# Refining a minibinder against SmtB

The starting design is an 80-residue minibinder that rests two helices against the HTH-type transcriptional repressor SmtB from Corynebacterium. All structures and binding outcomes here are predicted by computer, not measured in a laboratory.

Target sequence: MNTKVETLLDLDRDFAGAEKIIRALDSQLRMKILYLLKPQPRCVHELVEYLGSSQPLISQHLKVLRSAGLVSNERRGREMYYSLTEMDVIPILEATFARVRVSDSEKL

Starting design: SEEARELRAFIRRALRSLRESREWLREAEEAGDEDRAEYLRRLRRSYKRFGRLFIRALRELLGGEGEEEAEAAEEELEAL

Computed backbone of the complex, before any changes:
């Protein structure tokens, strides 16, 4: 008898994978990294320069994003370049920002 | 309704993102940067996929009175 509840928790849904992605997005710095990668891949030095954070901190956050499957890296000469792997992360973040703007407008 | 306002905001952002990335794609193509061009084409396919999802949700929410609005949004989405 639990047909509606079991449908909502459809076993084909990968809740563990979704949790890993959501945890990777729970950081202002990681969201900013993803946005800087929106128009093009970038090397670590570019990300450090734009964000004003230390290279070890940026590298640590890139590792988290890579572990979640959101970015990938590629060596180009002496530089390590990062690019978005899962493009859907961008519209997901933009939907979140659209929600925040609606709330701000309602307060005005 | 509030839900309709939220869906319209999502749709507008998707359209804005498609217009912005169209300019980036033109830049990549003019520069002969095919790797970046394909990267941007992947990004744009994602925007279109989500835009279609939001337009379908808006159409279902508003029913027949929203059909003209949903059609206009879909035409713009696909043209971008």
């Amino acid at each position: 008898m639990n047909t509606k509840v079991e449908t909502l928790l459809d076993l084909d849904r990968d809740f563990a994978g979704a949790e890993k992605i959501i945890r990777a997005l729970d950081s202002q710095l990681r969201m900013k990294i993803l946005y800087l990668l929106k128009p093009q891949p970038r090397c670590v030095h570019e990300l450090v320069e734009y964000l004003g954070s230390s290279q070890p901190l940026i590298s640590q956050h890139l590792k988290v994003l890579r572990s979640a499957g959101l970015v990938s890296n590629e060596r180009r000469g002496r530089e390590m370049y990062y690019s978005l792997t899962e493009m859907d992360v961008i519209p997901i973040l933009e939907a979140t920002f659209a929600r925040v703007r609606v709330s701000d407008s309602e307060k005005l | 309704s509030e839900e309709a306002r939220e869906l319209r905001a999502f749709i507008r952002r998707a359209l804005r993102s498609l217009r912005e990335s169209r300019e980036w794609l033109r830049e990549a193509e003019e520069a002969g940067d095919e790797d970046r061009a394909e990267y941007l084409r992947r990004l744009r396919r994602s925007y279109k996929r989500f835009g279609r999802l939001f337009i379908r949700a808006l159409r279902e929410l508003l029913g027949g009175e929203g059909e003209e609005e949903a059609e206009a949004a879909e035409e713009e989405l696909e043209a971008l």

On binder helix 1, Phe10 meets target Ala95 and Ala98, while Trp24 lies against target Lys38 and Pro39. On helix 2, Tyr39 hydrogen-bonds to the target backbone, and Leu43, Tyr47 and Phe50 cover a largely nonpolar patch from target Met87 to Ile92.

Each variant is built from and compared with the reference, the best design so far. Residues belong to the binder unless marked as the target's.

## 1. What do Tyr39Glu, Leu43Met and Tyr47Phe do together?

Result: The variant ranks far worse and has no reliable pose. Tyr39 hydrogen-bonds to the backbone of target Leu37 and Leu84, while Leu43 and Tyr47 both touch target Ile90. A shorter, charged glutamate probably cannot stand in for tyrosine, although any of these helix 2 substitutions could contribute.

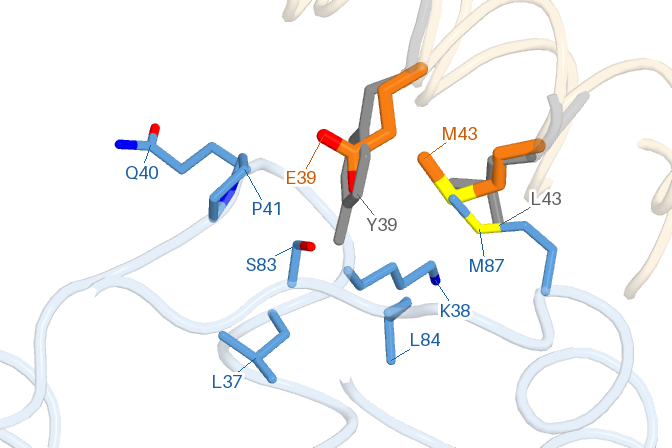
Tyr39Glu and Leu43Met are overlaid on the reference pose near target Leu37, Leu84 and Met87, with old side chains gray, new ones orange and target residues blue. Here and below, any dashes link polar atoms that lie close in one sampled model; some don't hold up in repeat predictions, and the text doesn't count them.

## 2. How do Leu40His and Ser46Ala fare?

Result: Predicted binding is weaker, and the pose is uncertain. In the reference, Leu40 rests on target Pro39 and Ser46 hydrogen-bonds to target Asp88. Histidine is more polar than leucine and alanine lacks the hydroxyl, so either helix 2 substitution may be costly.

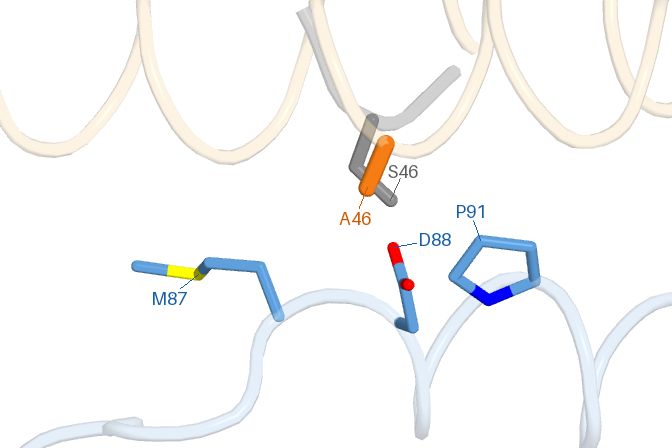
Ser46Ala appears with target Met87, Asp88 and Pro91.

## 3. What is the effect of Arg13Trp?

Result: It ranks about the same, so the reference stands. On helix 1, tryptophan removes a positive charge near target Arg101, keeps contact with target Glu94 and reaches target Pro91. Losses elsewhere, including Glu20's salt bridge to target Lys38, may offset this.

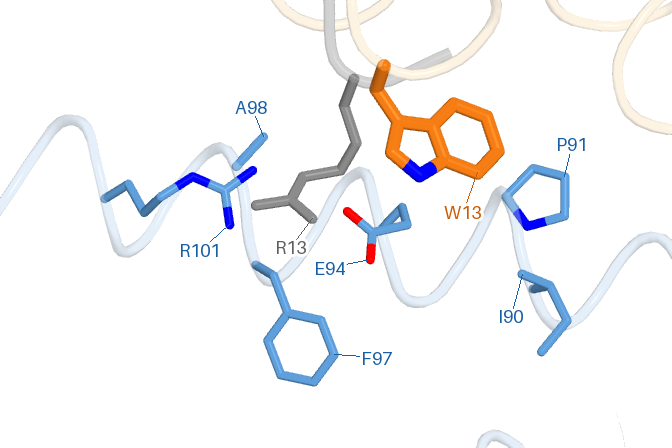
Arg13Trp is shown near target Pro91, Glu94 and Arg101.

## 4. What happens with Ser17Asp, Trp24Arg and Glu30Ala?

Result: This is a far poorer predicted binder, with no dependable placement. Of these helix 1 residues, Ser17 only grazes target Glu94 and Glu30 has no lasting contact. Aspartate near target Glu94 and arginine near target Lys38 could both meet repulsion, and the Trp24 ring is gone too.

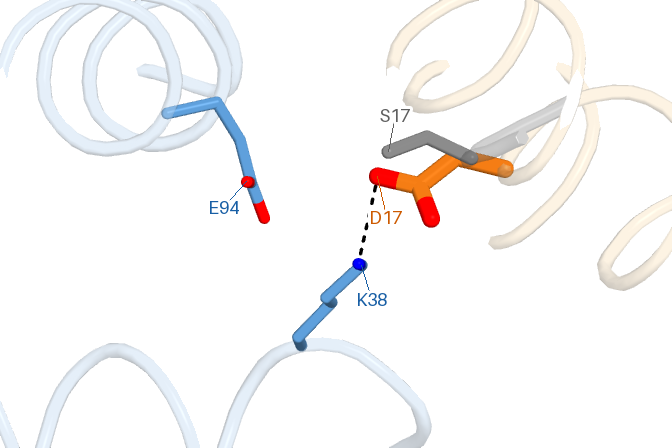
Ser17Asp is drawn with target Lys38 and Glu94.

## 5. How do Trp24Lys and Ser46Ile compare with the reference?

Result: The pair ranks far lower, leaving the pose unresolved. Lysine replaces the ring beside target Lys38 with a like charge, and isoleucine cannot make serine's hydrogen bond to target Asp88. Either could explain the drop.

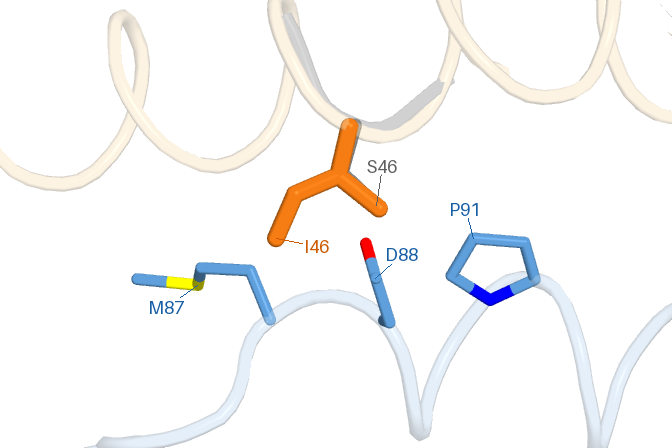
Ser46Ile is overlaid on the reference pose beside target Met87, Asp88 and Pro91.

## 6. What follows from Leu40Gln and Leu62Ala?

Result: Predicted binding is essentially unchanged, and neither is kept. Gln40 trades nonpolar contact for hydrogen bonds to the backbone of target Lys38 and Pro39, while Arg36 loses its bond to that proline, perhaps an even exchange. Position 62 makes no consistent contact either way.

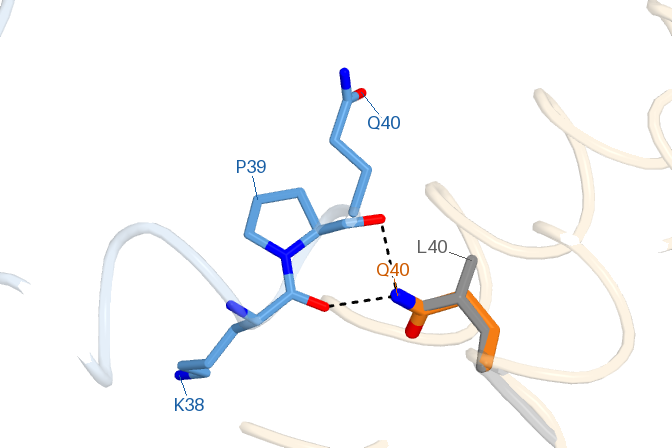
Leu40Gln appears with target Lys38, Pro39 and Gln40.

## 7. How do Glu6Trp, Tyr39His and Phe50Lys fare?

Result: They rank far worse, without a trustworthy pose. The substitutions remove Glu6's salt bridge to target Arg99, the Tyr39 hydroxyl, and the Phe50 ring that covers target Pro91 and Ile92. Their individual effects cannot be separated.

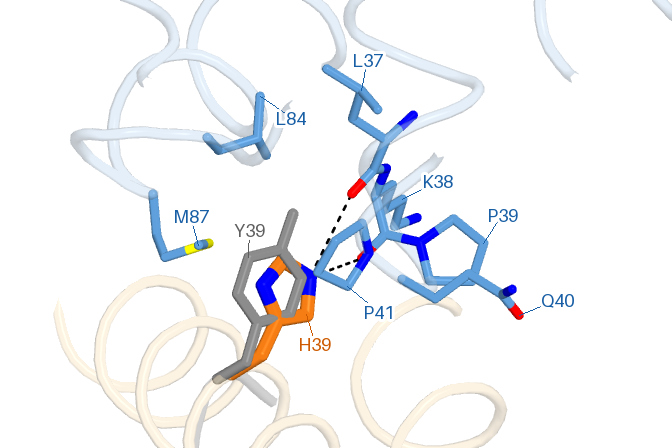
Tyr39His is shown among target Leu37, Pro41, Leu84 and Met87.

## 8. What does Phe10Asp do?

Result: It ranks better and becomes the reference. Helix 1 gives up ring contact with target Ala95 and Ala98 for a salt bridge to target Arg99. The charge pairing plausibly explains the gain, even though Arg13 now also lies near that arginine.

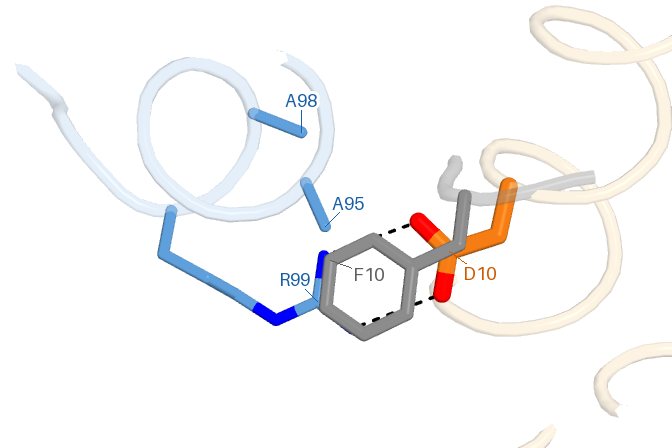
Phe10Asp is drawn with target Ala95, Ala98 and Arg99.

## 9. What happens with Arg13Lys and Phe50Lys?

Result: Predicted binding is far weaker, and no clear pose emerges. Arg13, which touches target Glu94, gives way to a similar charge, whereas Lys50 brings a new charge where a ring covers target Pro91 and Ile92. Phe50Lys, shared with variant 7, is the likelier cause but is not tested alone.

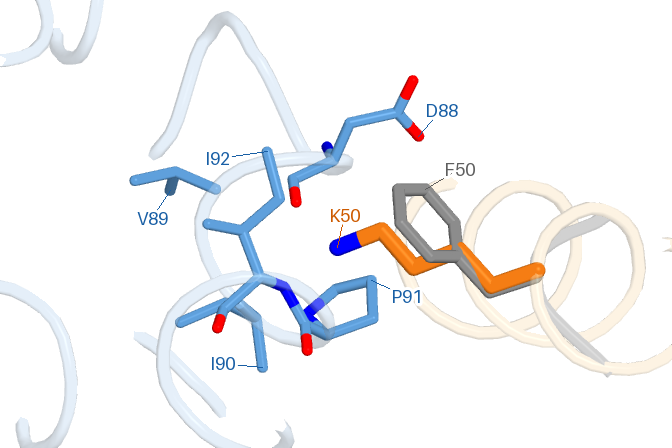
Phe50Lys is overlaid on the reference pose near target Asp88, Pro91 and Ile92.

## 10. What do Ala9Glu, Asp35Glu and Arg49Lys do together?

Result: The variant ranks higher, and all three carry forward. On helix 2, Glu35 forms a salt bridge to target Arg76 that the shorter aspartate lacks, and Lys49 preserves the bridge to target Asp88. Position 9 has no stable contact before or after. The new bridge may help, but its effect is not isolated.

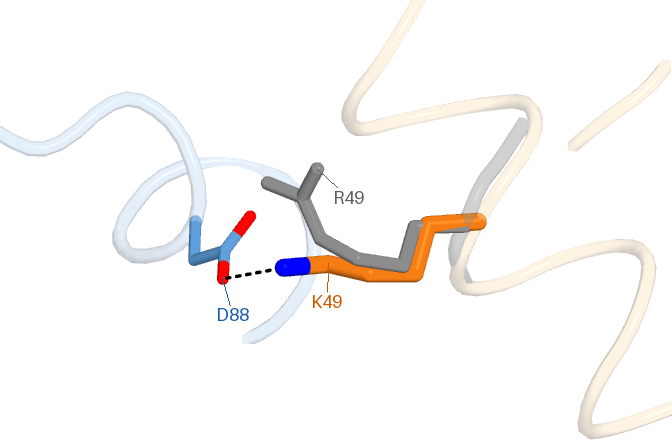
Arg49Lys appears beside target Asp88.

## 11. What is the effect of Tyr39Trp?

Result: This is a far poorer predicted binder that cannot be placed reliably. Besides its backbone hydrogen bonds, Tyr39 fits among target Gln40, Pro41, Ser83, Leu84 and Met87. Tryptophan is bulkier and has no hydroxyl, which suggests that being aromatic is not enough.

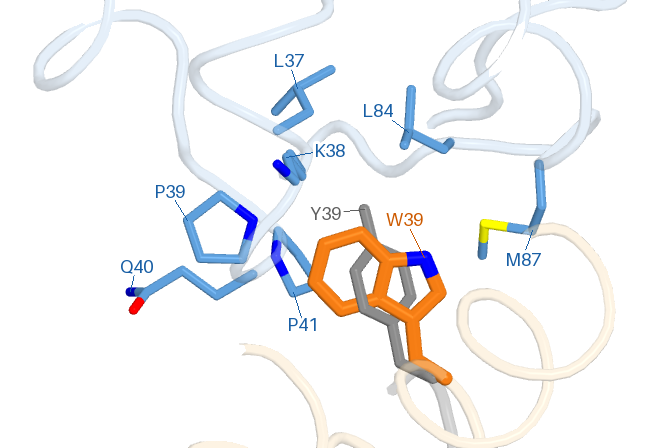
Tyr39Trp is shown among target Leu37, Gln40, Pro41, Leu84 and Met87.

## 12. How does Tyr39Ile fare?

Result: It also ranks far lower, with an uncertain pose. Isoleucine offers neither a flat ring nor a hydroxyl for the target backbone. The site appears to need tyrosine's particular shape and hydrogen bonding.

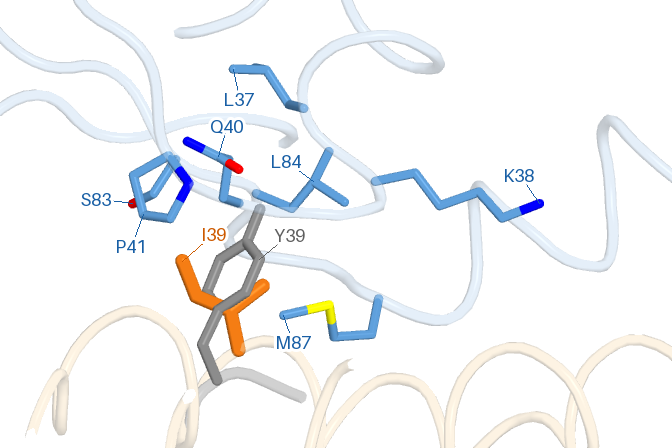
Tyr39Ile is overlaid on the reference pose near target Leu37, Pro41 and Leu84.

## 13. What follows from Glu6Phe and Asp10Phe?

Result: Predicted binding is far stronger, making this the reference. Glu6 has no persistent contact in the preceding design, whereas Phe6 lies against target Ala95, Ala98 and Arg99. The restored Phe10 covers target Pro91, Glu94 and Ala95, and Glu2 takes over Asp10's salt bridge to target Arg99.

One helical turn apart, the rings probably form a continuous nonpolar surface that outweighs the hydrogen bonds Ser17 and Tyr47 lose to target Glu94. The gain belongs to the pair.

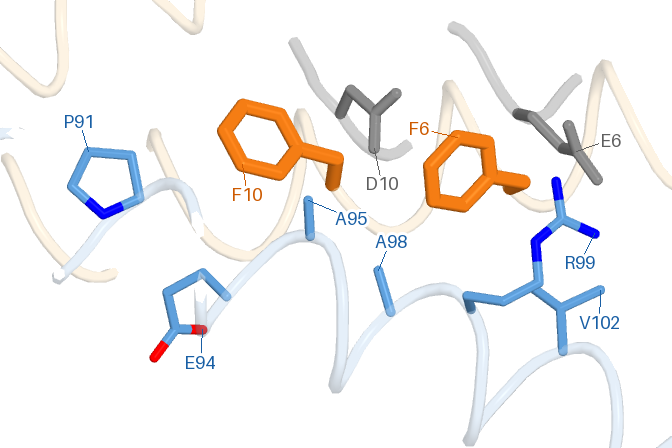
Glu6Phe and Asp10Phe appear with target Pro91, Glu94, Ala95, Ala98 and Arg99.

## 14. What happens with Leu40His, Ser46Ile and Phe50Ser?

Result: The variant ranks far worse. His40 gains a hydrogen bond to the backbone of target Pro39 as Arg36 loses one. Ile46 touches target Asp88 without serine's hydrogen bond, and Ser50 keeps only target Pro91 from the ring's contacts. Reduced coverage of this patch is a plausible contributor.

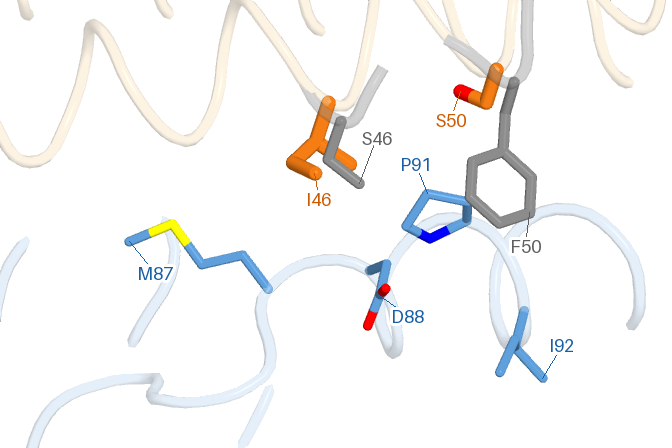
Ser46Ile and Phe50Ser are drawn with target Met87, Asp88, Pro91 and Ile92.

## 15. How do Glu9Ser, Arg13Glu and Leu40His fare?

Result: They give far weaker predicted binding. In the current reference, Glu9 touches target Ala98 and Arg101, and Arg13 forms a salt bridge with target Glu94. Ser9 hydrogen-bonds to target Arg101 and His40 behaves as in variant 14, but Glu13 turns the bridge into a meeting of like charges. That reversal may hurt, though Leu40His is also a recurring suspect.

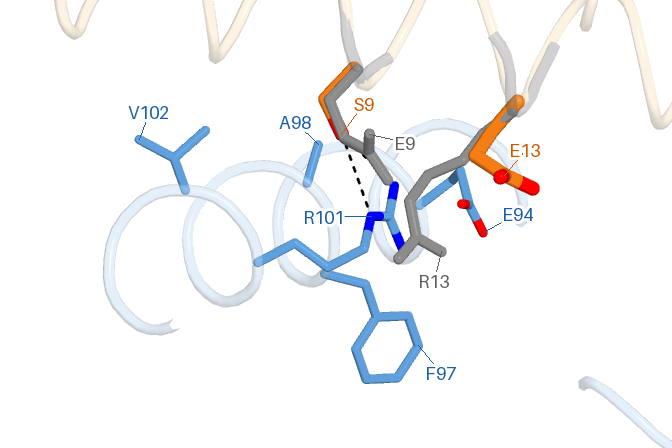
Arg13Glu and Glu9Ser appear near target Glu94, Ala98 and Arg101.

## 16. What does Leu43Phe do?

Result: It ranks lower. The ring keeps leucine's contact with target Ile90 but exchanges target Met87 for target Lys38. Tyr47, a turn along helix 2, loses its contacts with target Lys38 and Ile90, suggesting that the larger side chain crowds its neighbor.

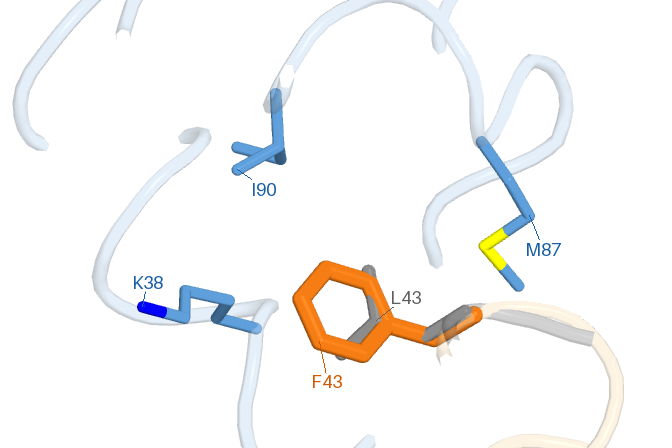
Leu43Phe is shown with target Lys38, Met87 and Ile90.

## 17. What is the effect of Glu35Asn?

Result: The ranking is about level, so Glu35 stays. Neutral asparagine loses both the salt bridge to target Arg76 and the like-charge approach to target Glu74. These may cancel, or the position may simply matter little.

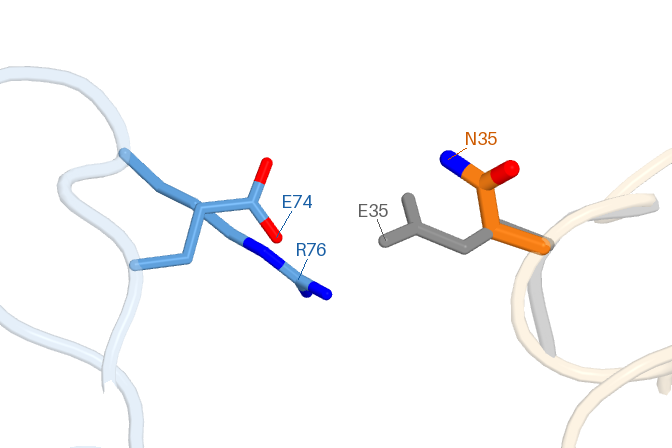
Glu35Asn is drawn with target Glu74 and Arg76.

## 18. What do Arg13Lys, Leu40Gln and Ser46Ala do together?

Result: They make a poorer predicted binder. Lys13 touches target Glu94 without arginine's salt bridge, and Ala46 loses the hydrogen bond to target Asp88. Gln40 again bonds to the target backbone while Arg36 lets go. Since variant 6 tolerates Leu40Gln, the other two substitutions seem likelier causes.

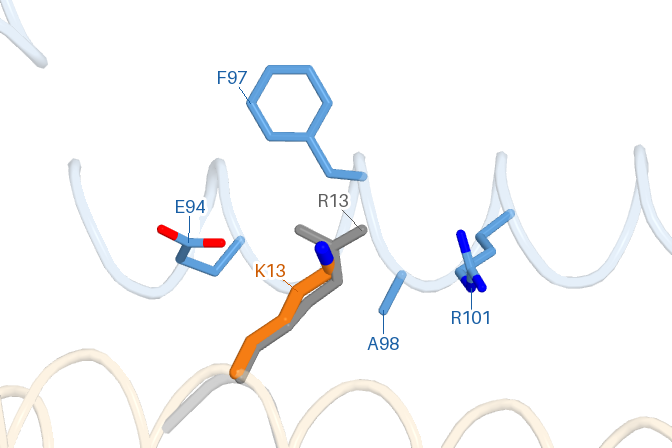
Arg13Lys appears near target Glu94, Phe97, Ala98 and Arg101.

## The final design and what the predictions favor

Variant 13 is the best design overall and ranks far better than the start. It carries Glu6Phe, Ala9Glu, Asp35Glu and Arg49Lys, with position 10 back to phenylalanine, and its interface is predicted with confidence.

Final design: SEEARFLREFIRRALRSLRESREWLREAEEAGDEERAEYLRRLRRSYKKFGRLFIRALRELLGGEGEEEAEAAEEELEAL

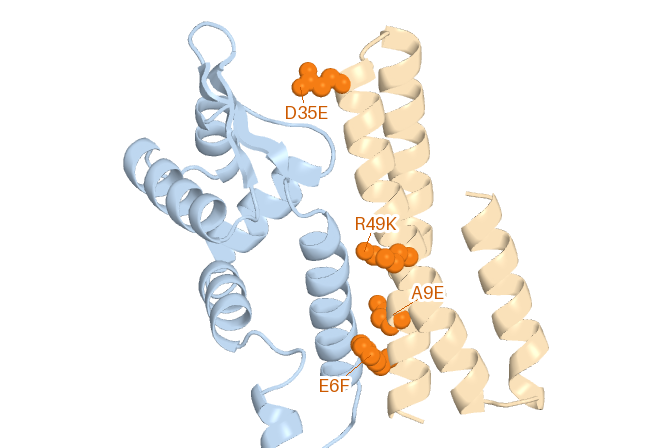
The final complex shows the target in pale blue and the binder in pale orange, with side chains that differ from the start as orange spheres.

On helix 1, the predictions favor paired phenylalanines at 6 and 10 around target Ala95, with Glu2 and Arg13 matching the charges of target Arg99 and Glu94. On helix 2, single substitutions support tyrosine at 39, bonded to the target backbone, and leucine over a larger ring at 43. Combined substitutions suggest, less directly, keeping aromatic residues at 24, 47 and 50 and a small hydroxyl at 46 for target Asp88.

Position 35 tolerates asparagine, 40 appears to accept glutamine, and either arginine or lysine at 49 pairs with target Asp88. The predictions argue against replacing Tyr39 or crowding Tyr47 and, more tentatively, against positive charges at 24 or 50 and a negative charge at 13.